Interviewer: The target is the lipocalin-like domain-containing protein from Cyanobacteriota.
Target sequence: MSVTKLEKAEADHGFIGIWHIYEMSEWDEDYFNMETQAYIEIQADNSGDFQFGLVSGYIDGYIEQTGDKERLSFTWEGQDEMDEANGSGWLELNGDDDVEGLIGFHMGDRSTFQAKRAS
Starting binder: NLALIAFYAYLRYVLRQIYRAISREFRRRERAYRRRARRARNNRAERRRIRAEMRADRRRKQAVKRARRRVYQLLHRQIKRLLRQLEQQ

Predicted starting complex, target first:
């Protein structure tokens, strides 16, 4: 790798990919899978999107250190059915193929979630 | 089983219309708060009161949204239960 490429090298982090949400603290699958299989997708530039139930949003994130762990922290903007909605959240890896995290609404509910990497 | 599917679609439509009306009222109140805030731009104490009222109103809207999500969860659970019962016949 050239010196120029090293200056521009992005960290290859384990959050990149599509994650299927299988548990949330505030809702069960009767809600979070009612429209589509609930998911969160992360791109190499830490952007992405999610949907659970009738809630969907665009993600803008960044990697931060939380103690000995890395966390992808994010804000989001999107929809709750017919309303505009926004909030924040984070993901942490639990091995290569599992994440846990939190999705929260500005001035509203916060839910934890667990997700597995999609094949 | 077209009747059950049509009933579910109808209930979702009704719930959507109810929430649309509620959401419209919250938007109307939000606009009124913004007008008050503009009139109070030189009054710090009044701006603080307006912000507190707006915060409370936004929390009420979030509580309505939470209740709506719980209603959808219950509805979807019951429809799935009924469909499973019909499959056992």
């Amino acid at each position: 790798m050239s010196v120029t490429k090293l200056e521009k090298a992005e960290a290859d982090h384990g959050f990149i990919g599509i994650w299927h949400i299988y548990e949330m603290s505030e809702w069960d699958e009767d809600y979070f899978n009612m429209e589509t299989q609930a998911y969160i997708e992360i791109q190499a530039d830490n952007s992405g999107d999610f949907q659970f139930g009738l809630v969907s949003g665009y993600i803008d994130g960044y990697i931060e250190q939380t103690g000995d762990k890395e966390r992808l922290s994010f804000t989001w903007e999107g929809q709750d059915e017919m309303d505009e909605a926004n909030g924040s959240g984070w993901l942490e890896l639990n091995g290569d193929d599992d994440v846990e995290g939190l999705i929260g609404f500005h001035m509203g509910d916060r839910s934890t979630f667990q997700a597995k990497r999609a094949s | 089983n077209l009747a059950l599917i049509a009933f579910y679609a109808y209930l979702r439509y009704v719930l959507r219309q109810i929430y649309r009306a509620i959401s419209r009222e919250f938007r109307r109140r939000e606009r009124a708060y913004r007008r008050r805030a503009r009139r109070a731009r030189n009054n710090r104490a009044e701006r603080r009161r307006i912000r507190a009222e707006m915060r409370a109103d936004r929390r009420r809207k979030q509580a309505v949204k939470r209740a709506r999500r719980r209603v959808y969860q219950l509805l979807h659970r019951q429809i799935k239960r009924l469909l499973r019962q019909l499959e056992q016949q």
The structures here are computed, and every change in binding is a prediction, not a measurement. In the first step, Arg55Lys + Gln73Asp, both swaps sit on the binder's second helix. What happens?

Designer: The pair is predicted to impair binding, so the reference stays as it is. Lys55 still packs against the target's Met107, as Arg55 did. At 73, the glutamine side chain hydrogen-bonds to the backbone of the target's Asp28 and packs on Asp28 and Tyr31. Asp73 bonds to the backbone of Tyr31 instead, and its negative charge lies near the target's Asp28 and Asp30. That repulsion is a likely cause.

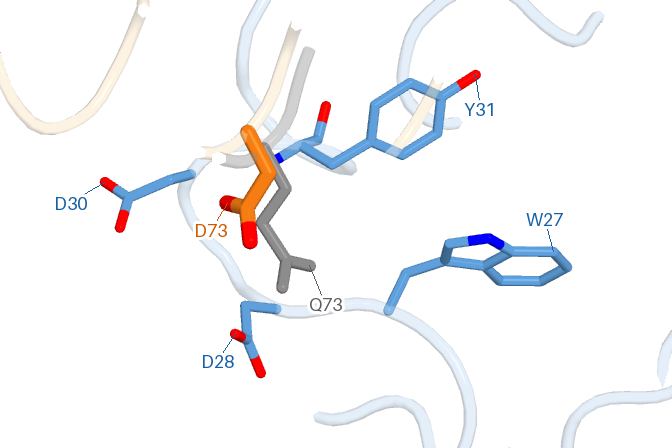
Gln73Asp, with the old side chain in gray, the new one in orange and the target's Trp27, Asp28, Asp30 and Tyr31 in blue. Each close-up shows one of several predicted models, with close polar atoms joined by dashes; the text goes by what most predictions agree on, which may be fewer bonds.

Interviewer: Next is Tyr8Ile + Arg66Glu + Gln73Met, the first on helix one and the others on helix two.

Designer: It ranks far worse, and the model finds no clear way for this variant to dock. In the reference, Tyr8 only grazes the target's Met34, but Arg66 forms a salt bridge with Asp109 and Gln73 holds Asp28. Glu66 would set a negative charge against Asp109, which probably hurts, though the three swaps can't be separated.

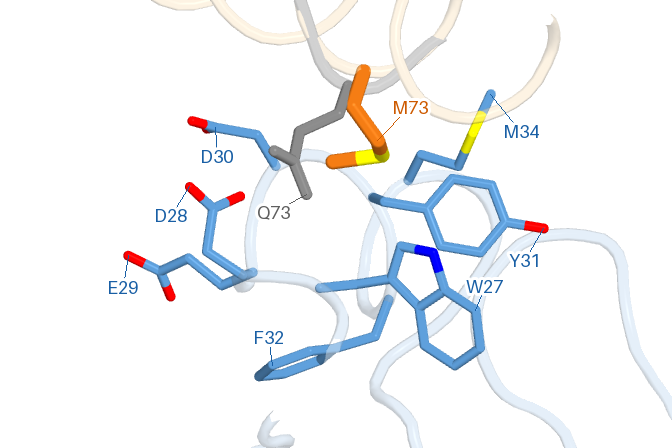
Gln73Met laid onto the earlier pose, near the target's Trp27, Asp28, Glu29, Asp30, Tyr31, Phe32 and Met34.

Interviewer: Then Arg59Gln + Arg69Asp, both on helix two. Arg69 has salt bridges to the target's Asp80 and Asp109. Does removing it matter?

Designer: The step ranks better and becomes the new reference. Asp69 gives up both salt bridges and the contact with Phe105, but it hydrogen-bonds to the target's Trp27 and still packs on Trp27 and Tyr31. The binder's Arg68 now pairs with Asp80, and Gln73 gains a hydrogen bond to Asp28, while Lys65 loses its salt bridge with Asp83. Perhaps a small polar side chain suits the spot beside those two aromatics. Residue 59 makes only slight contact with Met107 either way, so its share is unknown.

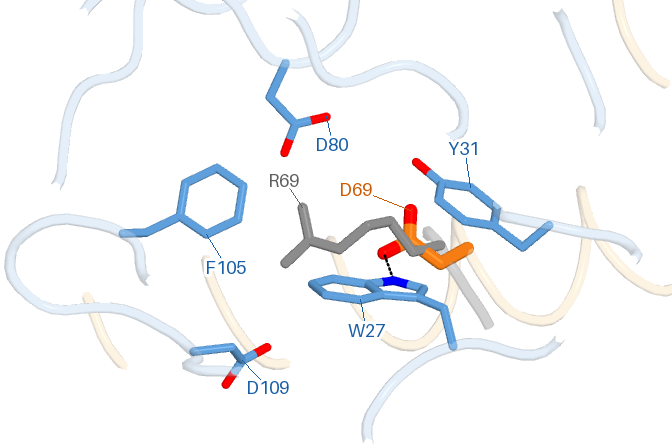
Arg69Asp, with the target's Trp27, Tyr31, Asp80, Phe105 and Asp109.

Interviewer: From that reference, Arg12Tyr on helix one joins Gln73Glu on helix two.

Designer: Binding is predicted to diminish sharply, with no dependable docked arrangement. Arg12 had a salt bridge with the target's Glu35 and packed on Met34; tyrosine has no positive charge to offer Glu35. Glu73 also brings a negative charge towards Asp28 and Asp30. Either could contribute.

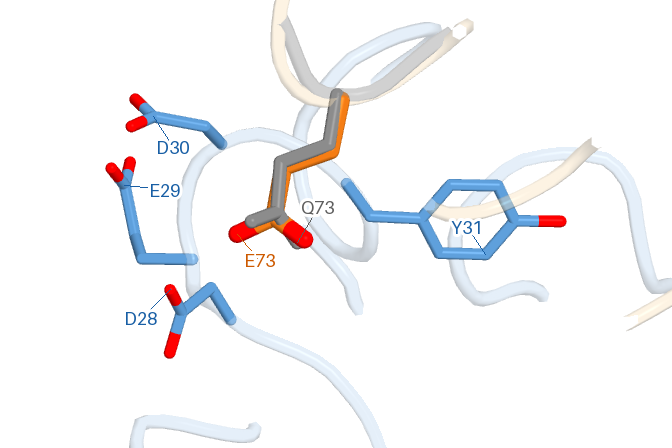
Gln73Glu laid onto the earlier pose, with the target's Asp28, Glu29, Asp30 and Tyr31.

Interviewer: What if Gln73Glu comes with two helix-one swaps, Glu25Asp + Arg27Gln?

Designer: That is a large predicted loss, again without a trustworthy pose. Glu25 has no steady contact with the target, and aspartate keeps its charge. Arg27, however, forms a salt bridge with the target's Asp83, which neutral glutamine cannot replace. That loss may add to the charge problem at 73.

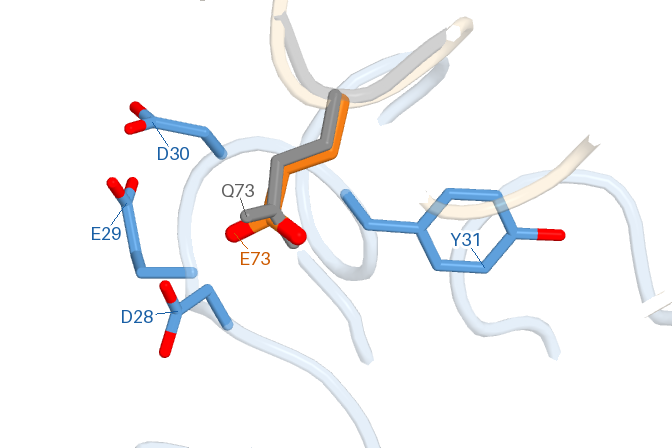
Gln73Glu laid onto the earlier pose, with the target's Asp28, Glu29, Asp30 and Tyr31.

Interviewer: And Arg20Ile + Ala37Leu + Gln73Glu? The first two are on helix one.

Designer: This one is predicted to be very harmful, and the docking is unresolved. Arg20 touches the target's Met82 only lightly and Ala37 touches nothing steadily. Gln73 has the most to lose: its bonds to Asp28 and its packing on Asp28, Asp30 and Tyr31. An added negative charge there is a plausible culprit, but not an isolated one.

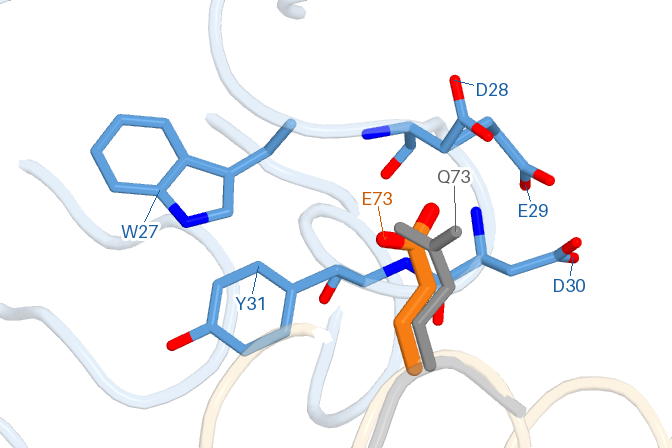
Gln73Glu laid onto the earlier pose, with the target's Trp27, Asp28, Glu29, Asp30 and Tyr31.

Interviewer: Now Arg24Leu, on helix one, with Gln73Glu.

Designer: It ranks far worse, and the model can't place the binder with confidence. Arg24 has no steady target contact, so no lost contact at 24 explains the drop. Both swaps make the binder less positive, which may matter against so acidic a surface.

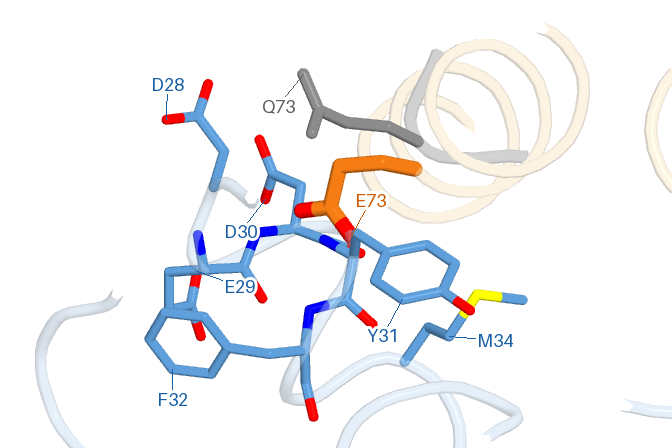
Gln73Glu laid onto the earlier pose, with the target's Asp28, Glu29, Asp30, Tyr31, Phe32 and Met34.

Interviewer: The next step is Arg31Ala on helix one, plus Ala45Glu and Gln62Thr on helix two.

Designer: Binding is predicted to improve, and this becomes the reference. Residues 31 and 45 have no steady target contact before or after. Gln62 packed on the target's Gly108; the shorter Thr62 only brushes Met107, Gly108 and Asp109. Elsewhere, Arg68 packs on Glu81 and Asp69 gains a hydrogen bond to Tyr31, while Arg27 loses its salt bridge with Asp83. These contacts don't clearly explain the gain, and no single swap can claim it.

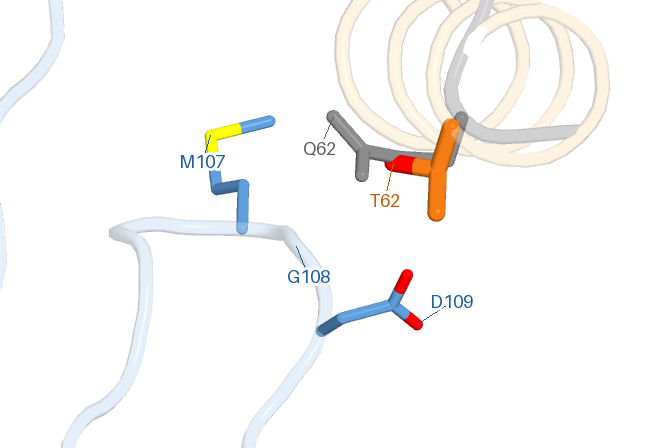
Gln62Thr, with the target's Met107, Gly108 and Asp109.

Interviewer: Against the new reference, how does Arg28Ala + Arg58Phe + Gln73Glu do?

Designer: It is predicted to be harmless: binding stays about the same, and the reference stands. Arg28 touches nothing steadily. Phe58 still packs on the target's Met107 but loses Arg58's hydrogen bond to the backbone of His106. Glu73 lies close to Asp28's like charge, yet bonds to that residue's backbone and keeps the packing on Asp28, Asp30 and Tyr31. Those retained contacts may offset the repulsion.

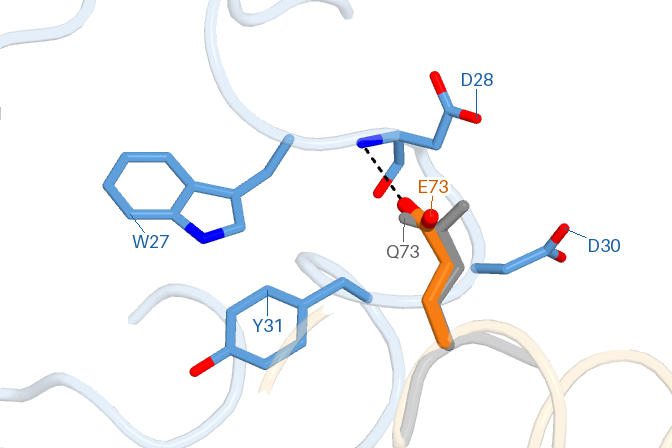
Gln73Glu, with the target's Trp27, Asp28, Asp30 and Tyr31.

Interviewer: Arg58Phe returns, this time with Arg27Gln on helix one.

Designer: The pair ranks worse. Phe58 again keeps Met107 and loses the bond to His106's backbone, while Gln27 just touches the target's Asp83. The binder's Arg16 and Lys65 even gain salt bridges, to Glu81 and Asp83, so the contact list doesn't account for the result. Losing the positive charge at 27 is one possible reason.

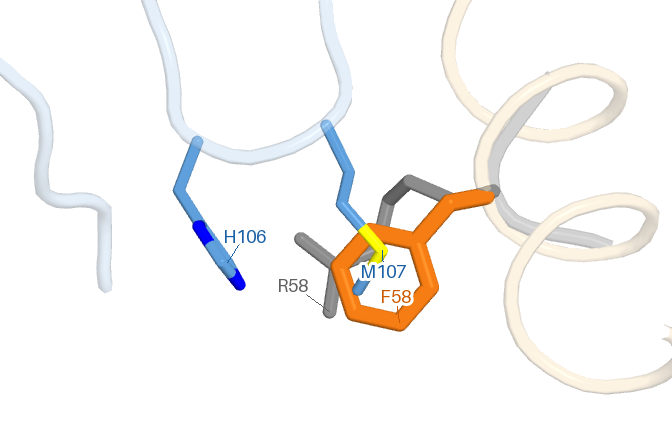
Arg58Phe, with the target's His106 and Met107.

Interviewer: What about Ala32Glu, on helix one, with Gln73Glu?

Designer: A large predicted loss. Residue 32 makes no steady contact in either form, and Glu73 makes the same contacts as two steps ago, including the one with Asp28's backbone. Arg16 and Arg27 gain salt bridges to Glu81 and Asp83, but Tyr19 stops packing on Asp83 and Ser23 on Met82. Two extra negative charges on the binder may be poorly tolerated by this acidic target.

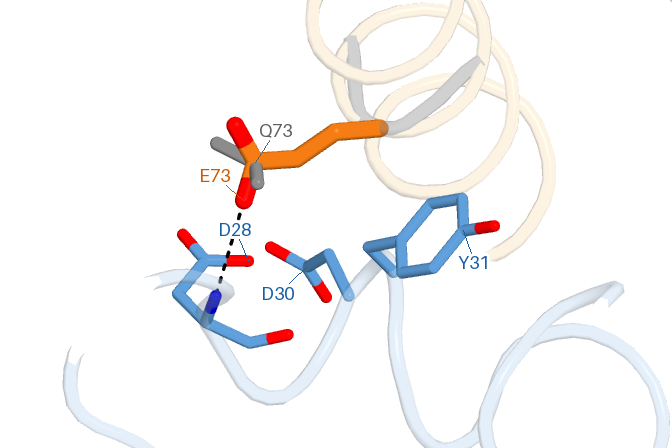
Gln73Glu, with the target's Asp28, Asp30 and Tyr31.

Interviewer: Arg20Ile comes back with Lys61His, on helix two.

Designer: Binding is predicted to suffer badly, and the binder settles in a different pose. Ile20 still packs on the target's Met82. Lys61 gives up its salt bridge with Asp83, and His61 hydrogen-bonds to Glu81 instead. Histidine is mostly uncharged at neutral pH, so it is probably a weaker partner for this acidic patch.

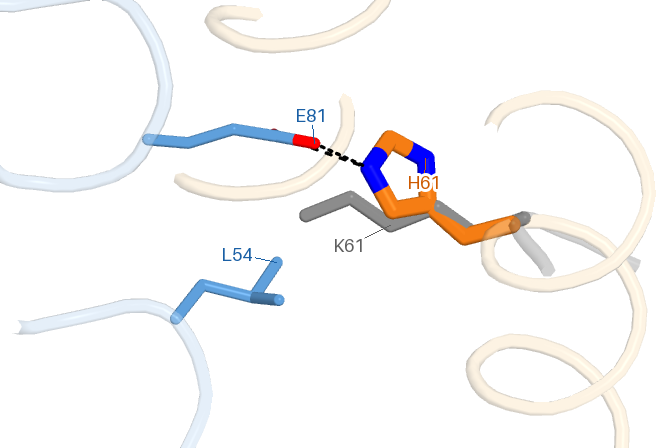
Lys61His, with the old binder laid onto the new pose and the target's Leu54 and Glu81.

Interviewer: Then Tyr13Ala, on helix one, with Gln73Glu and Lys80Arg on helix two.

Designer: It ranks far worse, with no convincing pose. Tyr13 has no steady target contact. Lys80 has a salt bridge with the target's Asp30, and arginine keeps the positive charge, so that swap looks mild on paper. Glu73's charge near Asp28 is a suspect, but the contacts don't explain so large a drop.

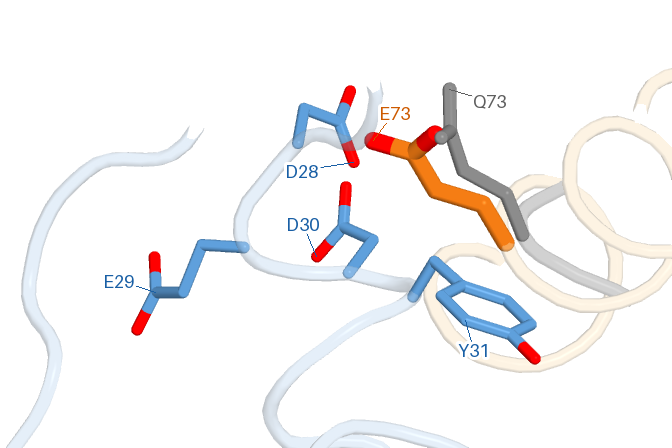
Gln73Glu laid onto the earlier pose, with the target's Asp28, Glu29, Asp30 and Tyr31.

Interviewer: Arg68Lys + Tyr72Met are both on helix two. Lysine keeps the charge, so is that safe?

Designer: Not as a pair: they are predicted to be strongly harmful. Lys68 keeps the salt bridge with the target's Glu81 but loses the one with Asp80. Tyr72 packed on Tyr31, Met34, Leu54 and Glu81 and hydrogen-bonded to Glu81; Met72 keeps only Met34. Methionine lacks the hydroxyl and the aromatic ring, a likely part of the loss.

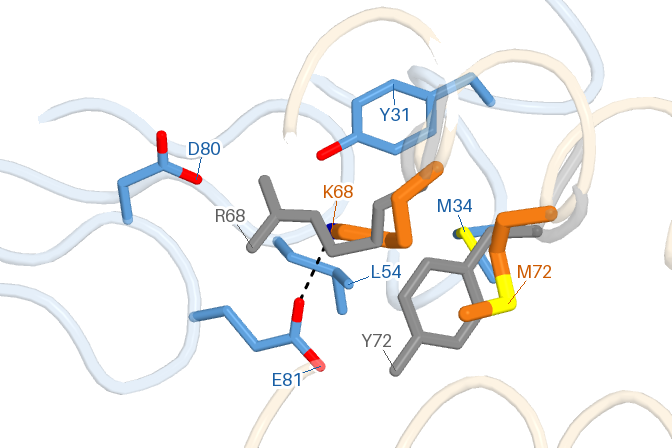
Arg68Lys and Tyr72Met, with the target's Tyr31, Met34, Leu54, Asp80 and Glu81.

Interviewer: How does Arg20Ile + Arg24Leu + Gln73Glu compare?

Designer: It ranks worse. Ile20 keeps its packing on the target's Met82, and residue 24 still has no steady contact. Glu73 sits near Asp28's like charge while bonding to its backbone. Arg58 loses its bond to His106's backbone, though Arg16 gains a salt bridge with Glu81. Swapping two arginines for neutral residues and adding a glutamate probably weakens the overall attraction.

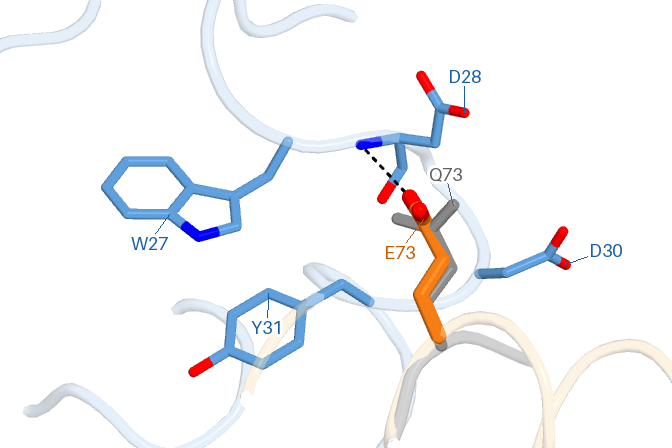
Gln73Glu, with the target's Trp27, Asp28, Asp30 and Tyr31.

Interviewer: Two greasy swaps now: Arg12Met on helix one and His76Leu on helix two.

Designer: Together they bring a steep predicted loss. Met12 only skims the target's Met34, and the salt bridge with Glu35 is gone. Leu76 keeps packing on Asp30 and Met34 and adds Tyr31, so more packing there doesn't rescue the design. The missing charge at 12 is a reasonable explanation, though not a proven one.

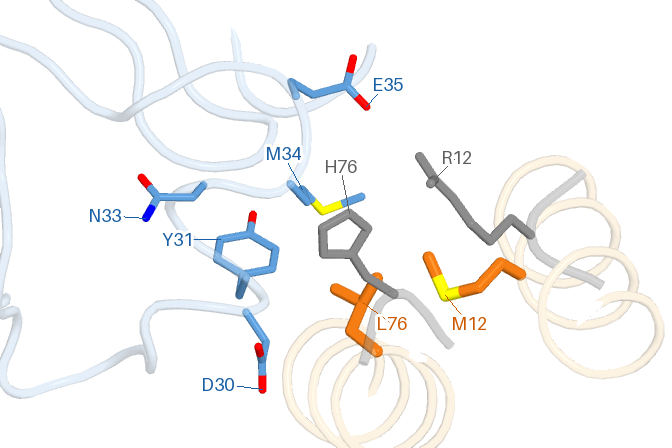
Arg12Met and His76Leu, with the target's Asp30, Tyr31, Asn33, Met34 and Glu35.

Interviewer: And Tyr19Glu, on helix one, with Lys80Ala on helix two?

Designer: This is predicted to diminish binding severely, leaving no clear docked pose. Tyr19 packs on the target's Met82 and Asp83 and hydrogen-bonds to Asp83, while Lys80 pairs with Asp30. Glu19 would put a negative charge by Asp83, and Ala80 has no charge for Asp30. Both probably work against an acidic surface.

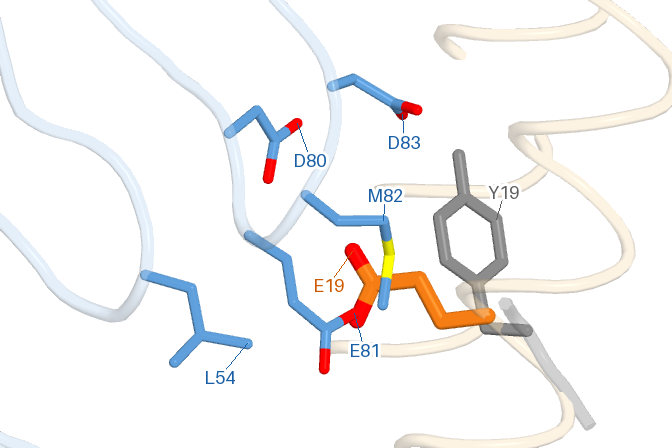
Tyr19Glu laid onto the earlier pose, with the target's Leu54, Asp80, Glu81, Met82 and Asp83.

Interviewer: What does Arg55Lys + Asp69Trp + Gln73Met do, all on helix two?

Designer: It ranks far worse. Trp69 packs on the target's Trp27 but loses the contact with Tyr31 and the hydrogen bonds to both. Met73 still packs on Asp30 and Tyr31 without the bond to Asp28, and Lys55 now scarcely meets Met107. Losing polar side chains at 69 and 73 likely costs more than the added bulk returns.

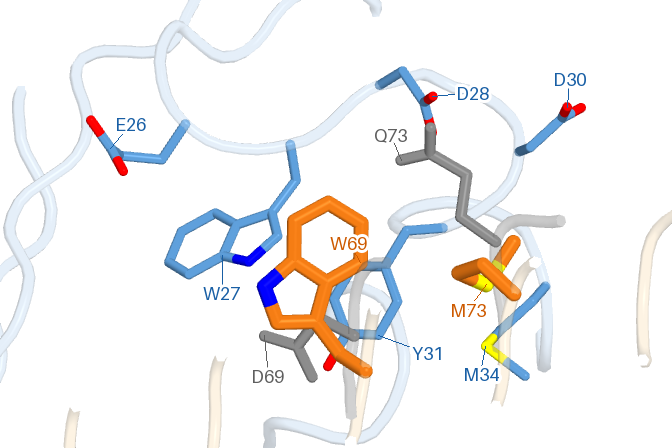
Asp69Trp and Gln73Met, with the target's Glu26, Trp27, Asp28, Asp30, Tyr31 and Met34.

Interviewer: So which design stands at the end?

Designer: The one carrying Arg59Gln + Arg69Asp and Arg31Ala + Ala45Glu + Gln62Thr. It is predicted to bind far better than the start.
Final binder: NLALIAFYAYLRYVLRQIYRAISREFRRREAAYRRRARRARNNREERRRIRAEMRADRQRKTAVKRARDRVYQLLHRQIKRLLRQLEQQ

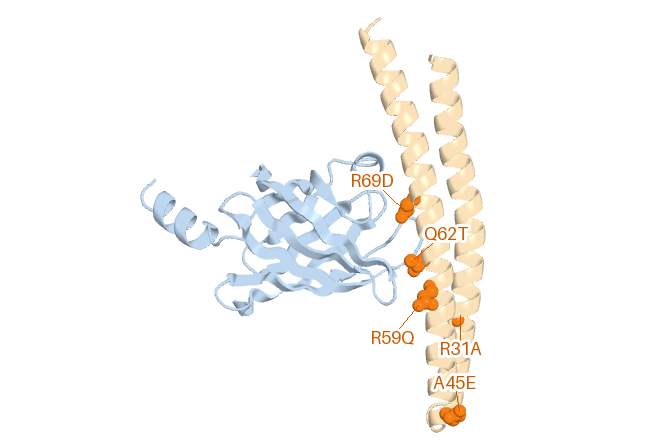
The whole final complex, with the target in pale blue, the binder in pale orange and the side chains that differ from the start as orange spheres.

Interviewer: What does this target want from a binder?

Designer: Mostly positive charge, well placed. The predictions favor keeping Arg12 for the target's Glu35, Lys61 for Asp83, Arg66 for Glu26 and Asp109, Arg68 for Asp80 and Glu81, and Arg77 and Lys80 for Asp30. Arg77 was never varied, and the others changed only alongside other swaps, so those lessons are tentative.

Tyrosines at 19 and 72 combine packing with a hydrogen bond, and the steps that replaced them rank far worse. At 73, a neutral polar glutamine is the safest choice: aspartate, glutamate and methionine never improve the design, though glutamate is once harmless. Position 69 is the exception to the charge rule, since a small acidic aspartate beside Trp27 and Tyr31 belongs to a better-ranked step, while the step with tryptophan there fares badly.

What to avoid, then, is extra negative charge facing the acidic patches, and greasy side chains where a charged or polar one already has a partner. And a swap far from the target isn't automatically free: some steps change in rank for reasons the contacts don't show.